Interviewer: This site on methionine--tRNA ligase mixes acidic and basic side chains with exposed backbone and small hydrophobic patches. How does an antibody Fv satisfy them all at once?

The target sequence: MVTIEDFSKIELRIGKIVEVEDLEGAKKPIYAMKVDLGELGIRSIAAGIKDVYSKEQLLGKRVVVVANLDPKRIANFVSEGMVLAAEDESGISLLGPDKELMPGSRVR

The starting Fv: VH: QVQLVQSGAEVKKPGASVKVSCKASGYTFTDGVSNWMRQAPGQGLEWMGWIILHTRRITYADKFQGRVTFTLDTSISTAYMELSRLRSDDTAVYYCARDISESEFTPPRDEIWGQGTLVTVSS VL: DVVMTQSPLSLPVTLGQPASISCRSSQSVEDEYGFTRLHWYLQKPGQSPQLLIYLASNRASGVPDRFSGSGSGTDFTLKISRVEAEDVGVYYCMQDLQYPFTFGQGTKLEIK

Predicted complex (target, then binder):
Amino acid sequence: MVTIEDFSKIELRIGKIVEVEDLEGAKKPIYAMKVDLGELGIRSIAAGIKDVYSKEQLLGKRVVVVANLDPKRIANFVSEGMVLAAEDESGISLLGPDKELMPGSRVR
Amino acid sequence: QVQLVQSGAEVKKPGASVKVSCKASGYTFTDGVSNWMRQAPGQGLEWMGWIILHTRRITYADKFQGRVTFTLDTSISTAYMELSRLRSDDTAVYYCARDISESEFTPPRDEIWGQGTLVTVSS
Amino acid sequence: DVVMTQSPLSLPVTLGQPASISCRSSQSVEDEYGFTRLHWYLQKPGQSPQLLIYLASNRASGVPDRFSGSGSGTDFTLKISRVEAEDVGVYYCMQDLQYPFTFGQGTKLEIK
């Protein structure tokens, strides 16, 4: 059972992708990204979206970030958040704002 | 050449606090983590937690939650670990360690540990 | 907590002979990206631990090629092809996938 109060415990922010690199040694199609969250700073975030996005498509893109996950070491890379994506039979698509918003904007 | 130099040995009474410093010398990357471990006399290694250098986000091992604090002073390239309400079973050598790599996107080439700081807690 | 179990705990070896140390984790230490978060350290007498092997099988900088790591899932092995006097110390495996990060009990390698 999830209440609106439970949902509100997840910190969701708009991020702007400012750097995208391959994650050296990964067995899966993963990018290591730097995502600007405004006042929260730039976060390093890994995402398994290399099969569906090019680096050029990602740079500058606004995305929804879960900003209050525990950091996780992935190889030598420390991931400090998660970008949200949706998926159906046709593939995977990143979630982002319909209109351009400043990095760090709240999501509710 | 990167080195981590820790503060000197300390003798404390139960109930006191101790603050151990870990100073990086030489060139270091600002990305990565500073880990803290301890080793009781004649025992194995125990992870206490880490601090992510560029965001200062911290994870403490649950065992130490509420008694340990990690801080950074980036102006002097120094990490600190403070342990409060000391008990005799906190007697150990305390270590800091940092990853060494060319960038966060390449595998680390090594991990550098400080020399250790003996903290003795006795009445 | 992920329990890391080493065997043997004491390993007397003749100089020039091979040595093998086992580490078993209580659950898989492979992450969702395919990296095996298992590392090996050596603590020589009177010294700090030093990294030998990272991500199960990669030698850290400056580590001689007589050291090799292998394994996957929950079972891992550190091998020394020919033991030298400088290899004396306590060997630890360590996982950094699940909080809290945990070390094995240690394997004390001694020269017979």

Designer: It starts with salt bridges, hydrogen bonds and aromatic packing. The structures and outcomes here are all computed predictions, with nothing measured. H: and L: mark the binder's heavy and light chains, and unprefixed residues belong to the target. Numbering runs sequentially along each chain, and each round is compared with the baseline, the best design so far.

Interviewer: What does the replacement H:R57Y do?

Designer: Predicted affinity is lower. In CDR-H2, H:Arg57 forms a salt bridge with Glu80, hydrogen-bonds to the backbone of Leu69 and Glu80, and rests against Pro71 and the like-charged Arg43. The tyrosine version cannot be placed reliably, but a neutral ring cannot supply that salt bridge.

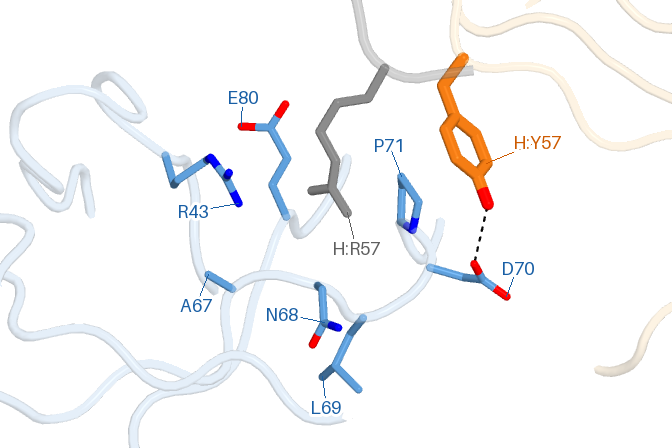
H:R57Y near Arg43, Leu69, Pro71 and Glu80, with the old side chain gray, the new one orange and target residues blue. Each close-up shows one of several predicted models, with close polar atoms joined by dashes; the text counts only contacts that most of the models share.

Interviewer: What about H:F105L?

Designer: It is predicted to bind far better and becomes the baseline. In CDR-H3, H:Phe105 lies against Glu19, Glu21, Ala32 and Phe77. Leucine keeps only the Glu21 contact but adds a backbone-to-backbone hydrogen bond with Glu24. Elsewhere, L:Glu30 gains a salt bridge to Lys27, H:Arg109 comes near Arg73, and some packing on Ala46, Asn76 and Val78 disappears. The smaller side chain may let the loop settle into a better fit.

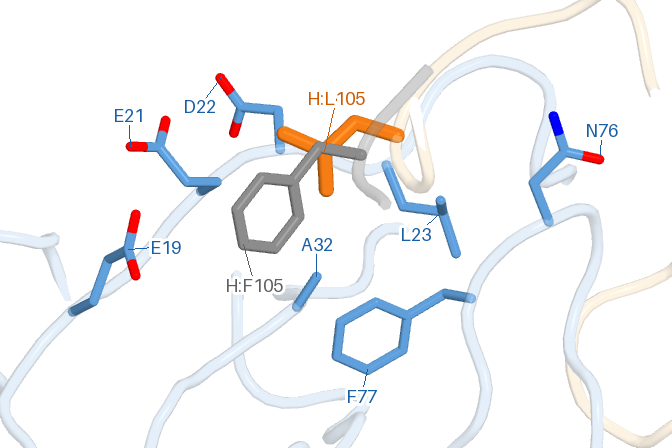
H:F105L with Glu19, Glu21, Ala32 and Phe77.

Interviewer: How does H:R109H compare?

Designer: It ranks lower. H:Arg109 in CDR-H3 sits near Arg73, whereas histidine makes no lasting target contact, and L:Leu55 loses touch with Ala75. Separating positive charges sounds helpful, but the arginine may support the surrounding loops.

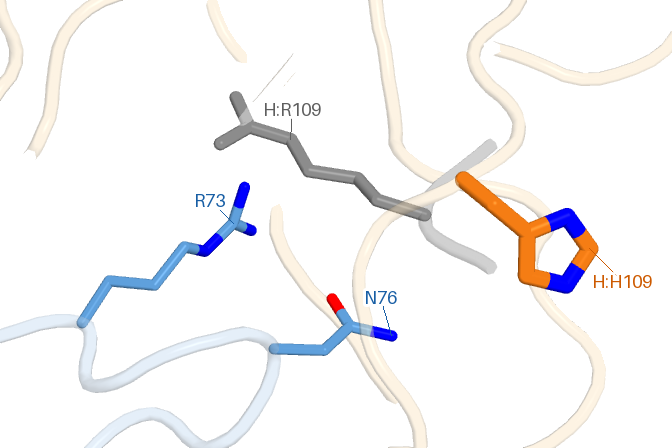
H:R109H beside Arg73 and Asn76.

Interviewer: And its neighbour, with H:P108E?

Designer: Predicted affinity is essentially unchanged, so proline stays. H:Pro108 only grazes Asn76, while glutamate hydrogen-bonds to it through its own backbone. Losses elsewhere may cancel that gain: the bonds from H:Ser103 to Asn76 and L:Glu32 to Lys28 go, as does the contact of L:Leu55 with Ala75.

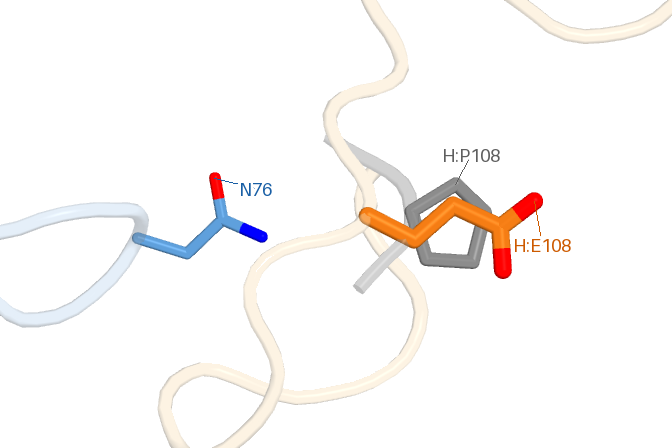
H:P108E beside Asn76.

Interviewer: On the light chain, what happens with L:R37W?

Designer: It ranks far lower. In CDR-L1, L:Arg37 lies along Arg73 and hydrogen-bonds to its backbone. Tryptophan yields no dependable bound structure, so its contacts are unknown. Its rigid bulk may not fit where a flexible side chain does.

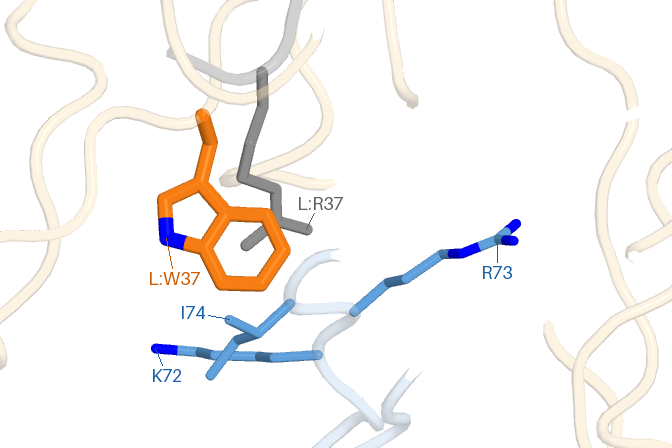
L:R37W with Lys72, Arg73 and Ile74.

Interviewer: How does H:R57Y fare now that H:Leu105 is present?

Designer: It is predicted to bind far worse. In this baseline, H:Arg57 still pairs with Glu80, bonds to the Leu69 backbone and leans on Arg43. Tyrosine's placement is again uncertain, and the altered CDR-H3 does not rescue it.

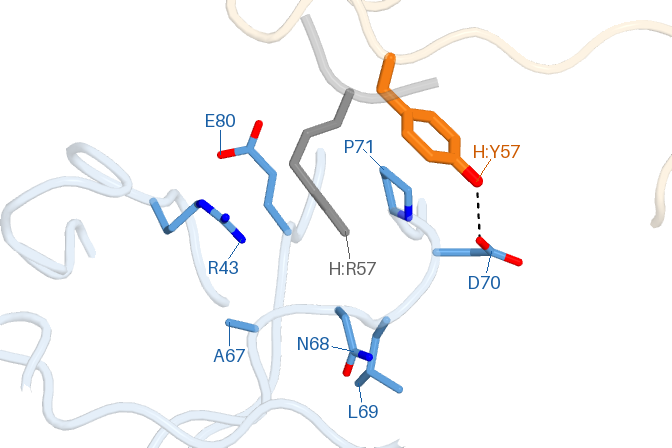
H:R57Y with Arg43, Leu69 and Glu80.

Interviewer: What comes of H:S101Y?

Designer: Predicted affinity is much lower. Serine and tyrosine alike only brush Asn76 from this CDR-H3 position, though H:Pro107 loses its contact with Glu24. The contacts do not explain so large a drop.

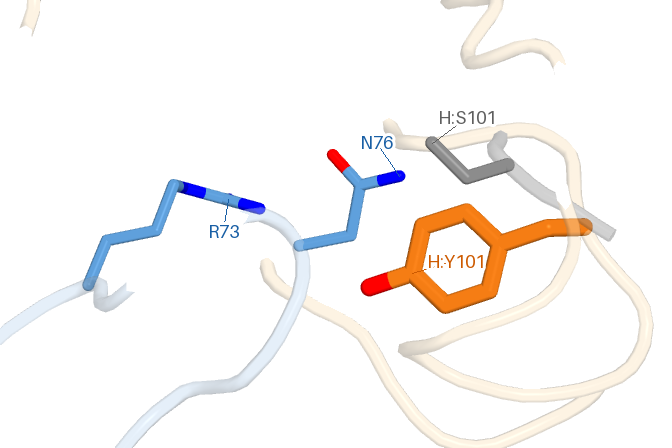
H:S101Y near Arg73 and Asn76.

Interviewer: And L:L55Y?

Designer: That design ranks far lower. L:Leu55 in CDR-L2 rests against Ala75. Tyrosine keeps that contact and adds a hydrogen bond to the Ala75 backbone, but H:Thr106 loses its packing against Glu24, and the salt bridge from L:Glu30 to Lys27 breaks. Accommodating the ring may cost more than the new bond repays.

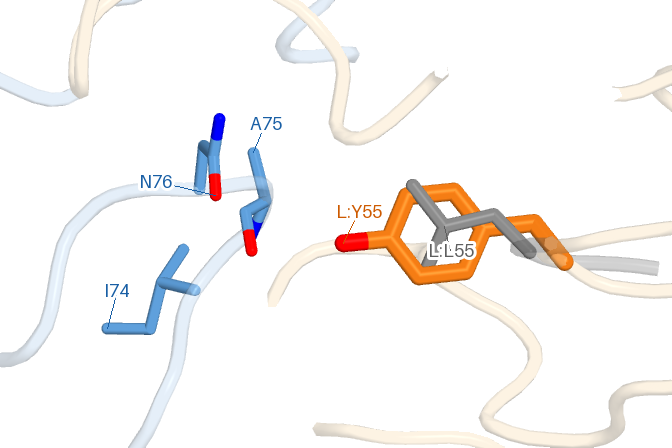
L:L55Y with Ile74, Ala75 and Asn76.

Interviewer: What is the result for L:Y33L?

Designer: It is predicted to bind much worse. L:Tyr33 in CDR-L1 touches Ile30 and Ile74, and its backbone bonds to that of Lys27. Leucine retains only Ile30, and L:Glu30 also loses Lys27. Heavy-chain gains, including a salt bridge from H:Glu111 to Arg73, do not compensate. The ring probably spans a hydrophobic patch too wide for leucine.

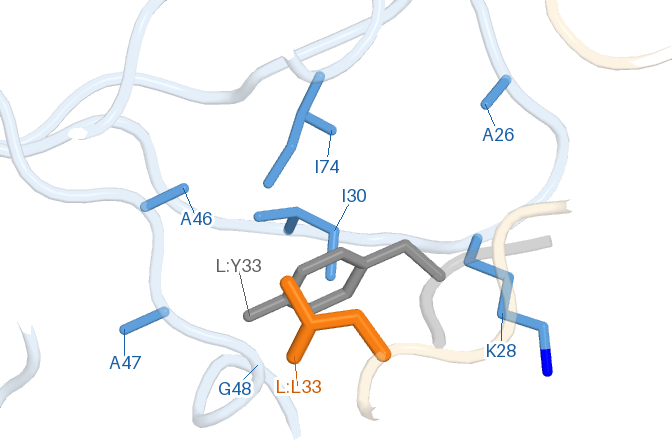
L:Y33L with Lys28, Ile30, Ala46 and Ile74.

Interviewer: Where does H:T59Q land?

Designer: It ranks lower than the baseline. Either side chain only skims Asp70 and Pro71 from CDR-H2. Elsewhere, H:Asp99 gains a hydrogen bond to Asn76 while H:Thr106 loses its own, and the L:Glu30 salt bridge goes, among other shifts. No clear local cause emerges.

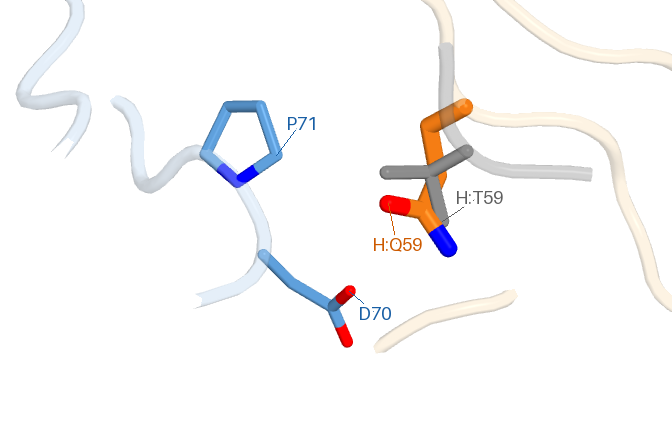
H:T59Q beside Asp70 and Pro71.

Interviewer: What does H:R57S give?

Designer: Predicted affinity is far lower. Serine touches Pro71 but gives up arginine's salt bridge to Glu80, its bond to Leu69 and its contact with Arg43. H:Ile52 also trades Glu80 for Val78. Any relief from repulsion by Arg43 seems small beside those losses.

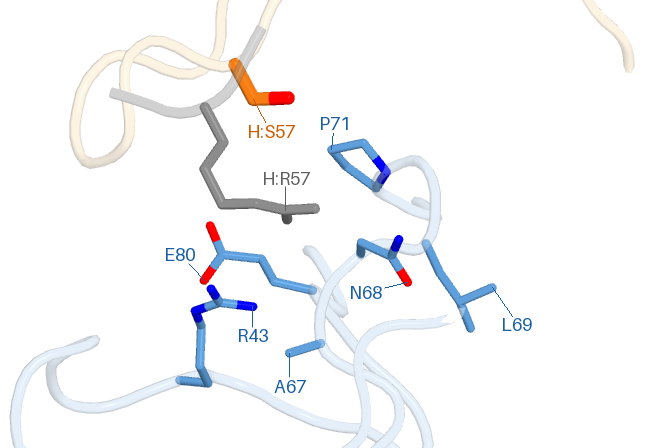
H:R57S with Arg43, Leu69, Pro71 and Glu80.

Interviewer: How about H:P107L?

Designer: It is predicted to bind worse. Like the CDR-H3 proline, leucine lies against Glu24, and its backbone adds a hydrogen bond there. However, L:Glu30 loses Lys27 and L:Leu55 loses Ala75. Proline restricts the backbone, which may matter more here than the added bond.

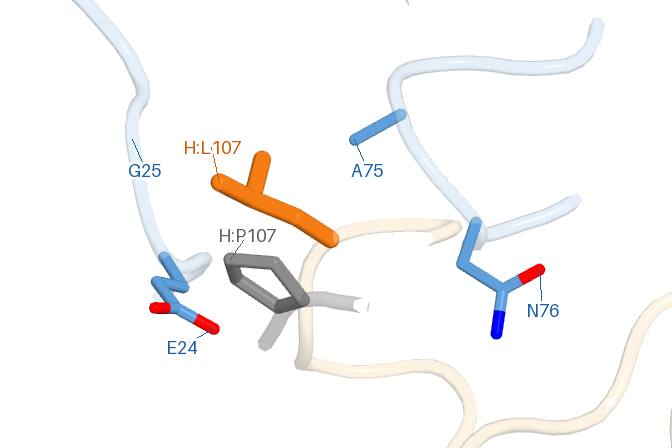
H:P107L with Glu24, Gly25, Ala75 and Asn76.

Interviewer: In the same loop, what does H:S103L do?

Designer: The design ranks much lower. The backbone of H:Ser103 hydrogen-bonds to Asn76, whereas leucine makes only glancing contact with Lys34. Next door, H:Glu104 loses its salt bridge to Lys34, along with its backbone bond and packing with Phe77. Despite new packing elsewhere, the larger side chain appears to dislodge this stretch of loop.

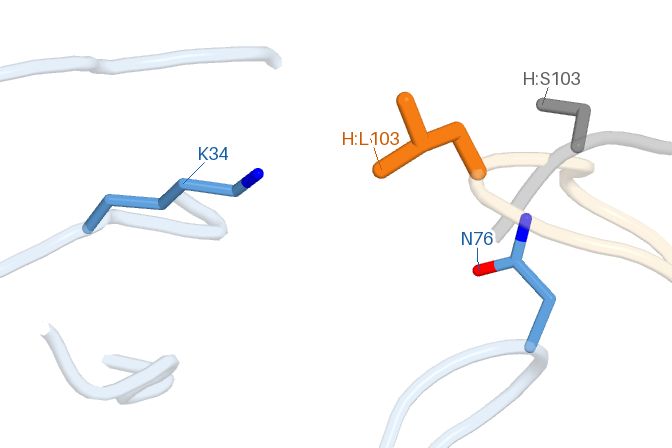
H:S103L near Lys34 and Asn76.

Interviewer: And H:R57W?

Designer: Predicted affinity is much lower. Tryptophan, like serine, touches Pro71 and forfeits the Glu80, Leu69 and Arg43 contacts. H:Ile52 and H:Thr55 also stop packing against Glu80. Since small and aromatic replacements all rank lower, arginine's combination of charge, reach and hydrogen bonding is probably what counts.

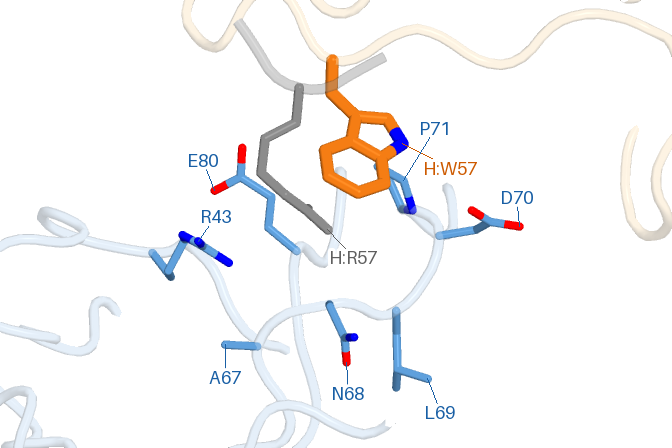
H:R57W with Arg43, Leu69, Pro71 and Glu80.

Interviewer: What follows from L:D31S?

Designer: It ranks far lower. L:Asp31 in CDR-L1 has only marginal contact with Ile74, and the serine version cannot be positioned with confidence. Direct contacts leave this unexplained, though aspartate might help shape the loop.

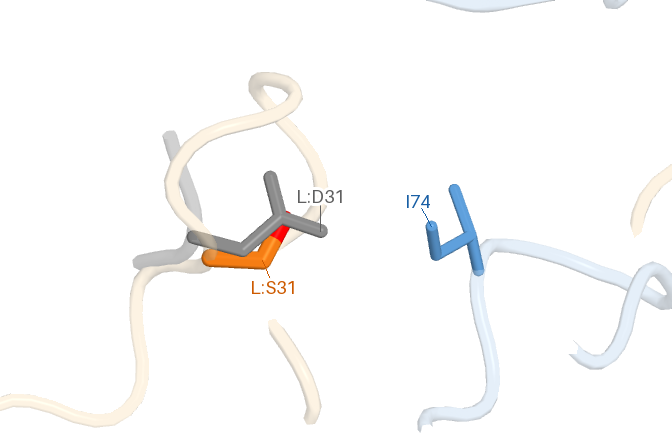
L:D31S beside Ile74.

Interviewer: How does L:R37E fare?

Designer: Predicted affinity is higher, and this becomes the baseline. Like arginine, glutamate lies against Arg73, but it hydrogen-bonds to the backbone of Ala75 instead of Arg73. H:Trp50 gains contact with Val78, and L:Phe35 with Leu23. A negative charge plausibly suits Arg73 better, although no salt bridge from L:Glu37 is modelled. Glutamate is also slim and flexible, unlike tryptophan.

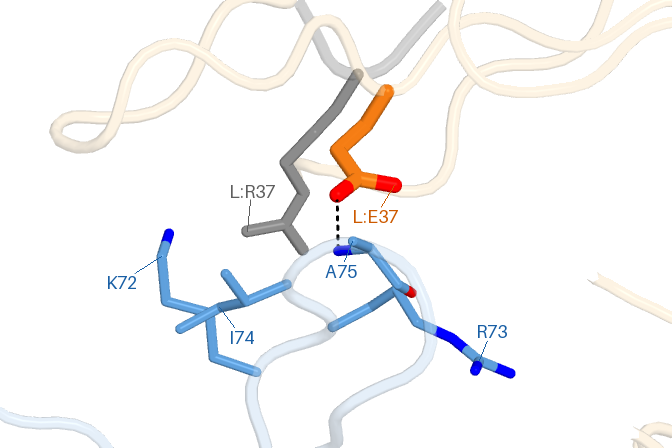
L:R37E with Lys72, Arg73, Ile74 and Ala75.

Interviewer: What happens with H:R109Q?

Designer: It is predicted to bind far worse. Glutamine removes the like charge near Arg73 but finds no stable target contact. H:Pro108 trades its backbone bond to Asn76 for simple packing, while H:Ser101 gains a bond there. As with histidine, the contacts explain little, and a structural role for arginine remains a guess.

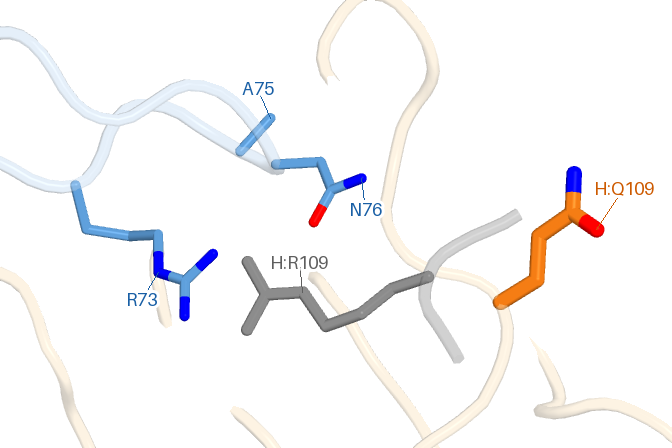
H:R109Q near Arg73, Ala75 and Asn76.

Interviewer: Which design ranks highest overall?

Designer: The one carrying H:F105L+L:R37E. It is predicted to bind far better than the start, and its interface is modelled with confidence.

Its sequence: VH: QVQLVQSGAEVKKPGASVKVSCKASGYTFTDGVSNWMRQAPGQGLEWMGWIILHTRRITYADKFQGRVTFTLDTSISTAYMELSRLRSDDTAVYYCARDISESELTPPRDEIWGQGTLVTVSS VL: DVVMTQSPLSLPVTLGQPASISCRSSQSVEDEYGFTELHWYLQKPGQSPQLLIYLASNRASGVPDRFSGSGSGTDFTLKISRVEAEDVGVYYCMQDLQYPFTFGQGTKLEIK

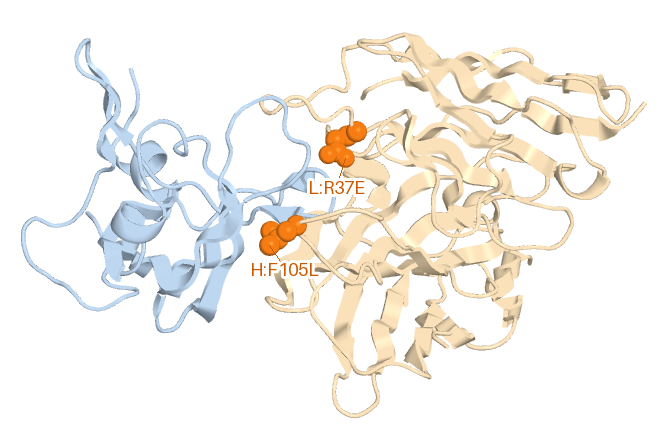
The whole final complex, with the target pale blue, the binder pale orange and the H:F105L+L:R37E side chains as orange spheres.

Interviewer: So what does this target want from a binder?

Designer: The predictions favor charges matched to their local partners: H:Arg57 for Glu80, H:Glu104 for Lys34, and L:Glu30 for Lys27. Around Arg73 they favor acidic company, with H:Asp99 and L:Asp96 forming salt bridges and L:Glu37 alongside. Aromatic rings cover the hydrophobic patches, with L:Tyr33 across Ile30 and Ile74, L:Phe35 on Leu23 and Ile74, and H:Trp50 on Pro71 and Val78. Of these, only H:Arg57, L:Glu37 and L:Tyr33 are compared with alternatives; the rest rely on modelled contacts.

In CDR-H3, they favor leucine over phenylalanine at H:105, small side chains at H:101 and H:103, and proline at H:107, in a loop whose backbone bonds to Glu24, Asn76 and Phe77. They argue against bulky rings at H:57, L:37 and L:55, and against gaining a hydrogen bond at the expense of contacts elsewhere. They also favor keeping H:Arg109, L:Asp31 and H:Thr59, so avoid treating a nearby like charge or a faint contact as proof that a residue is dispensable.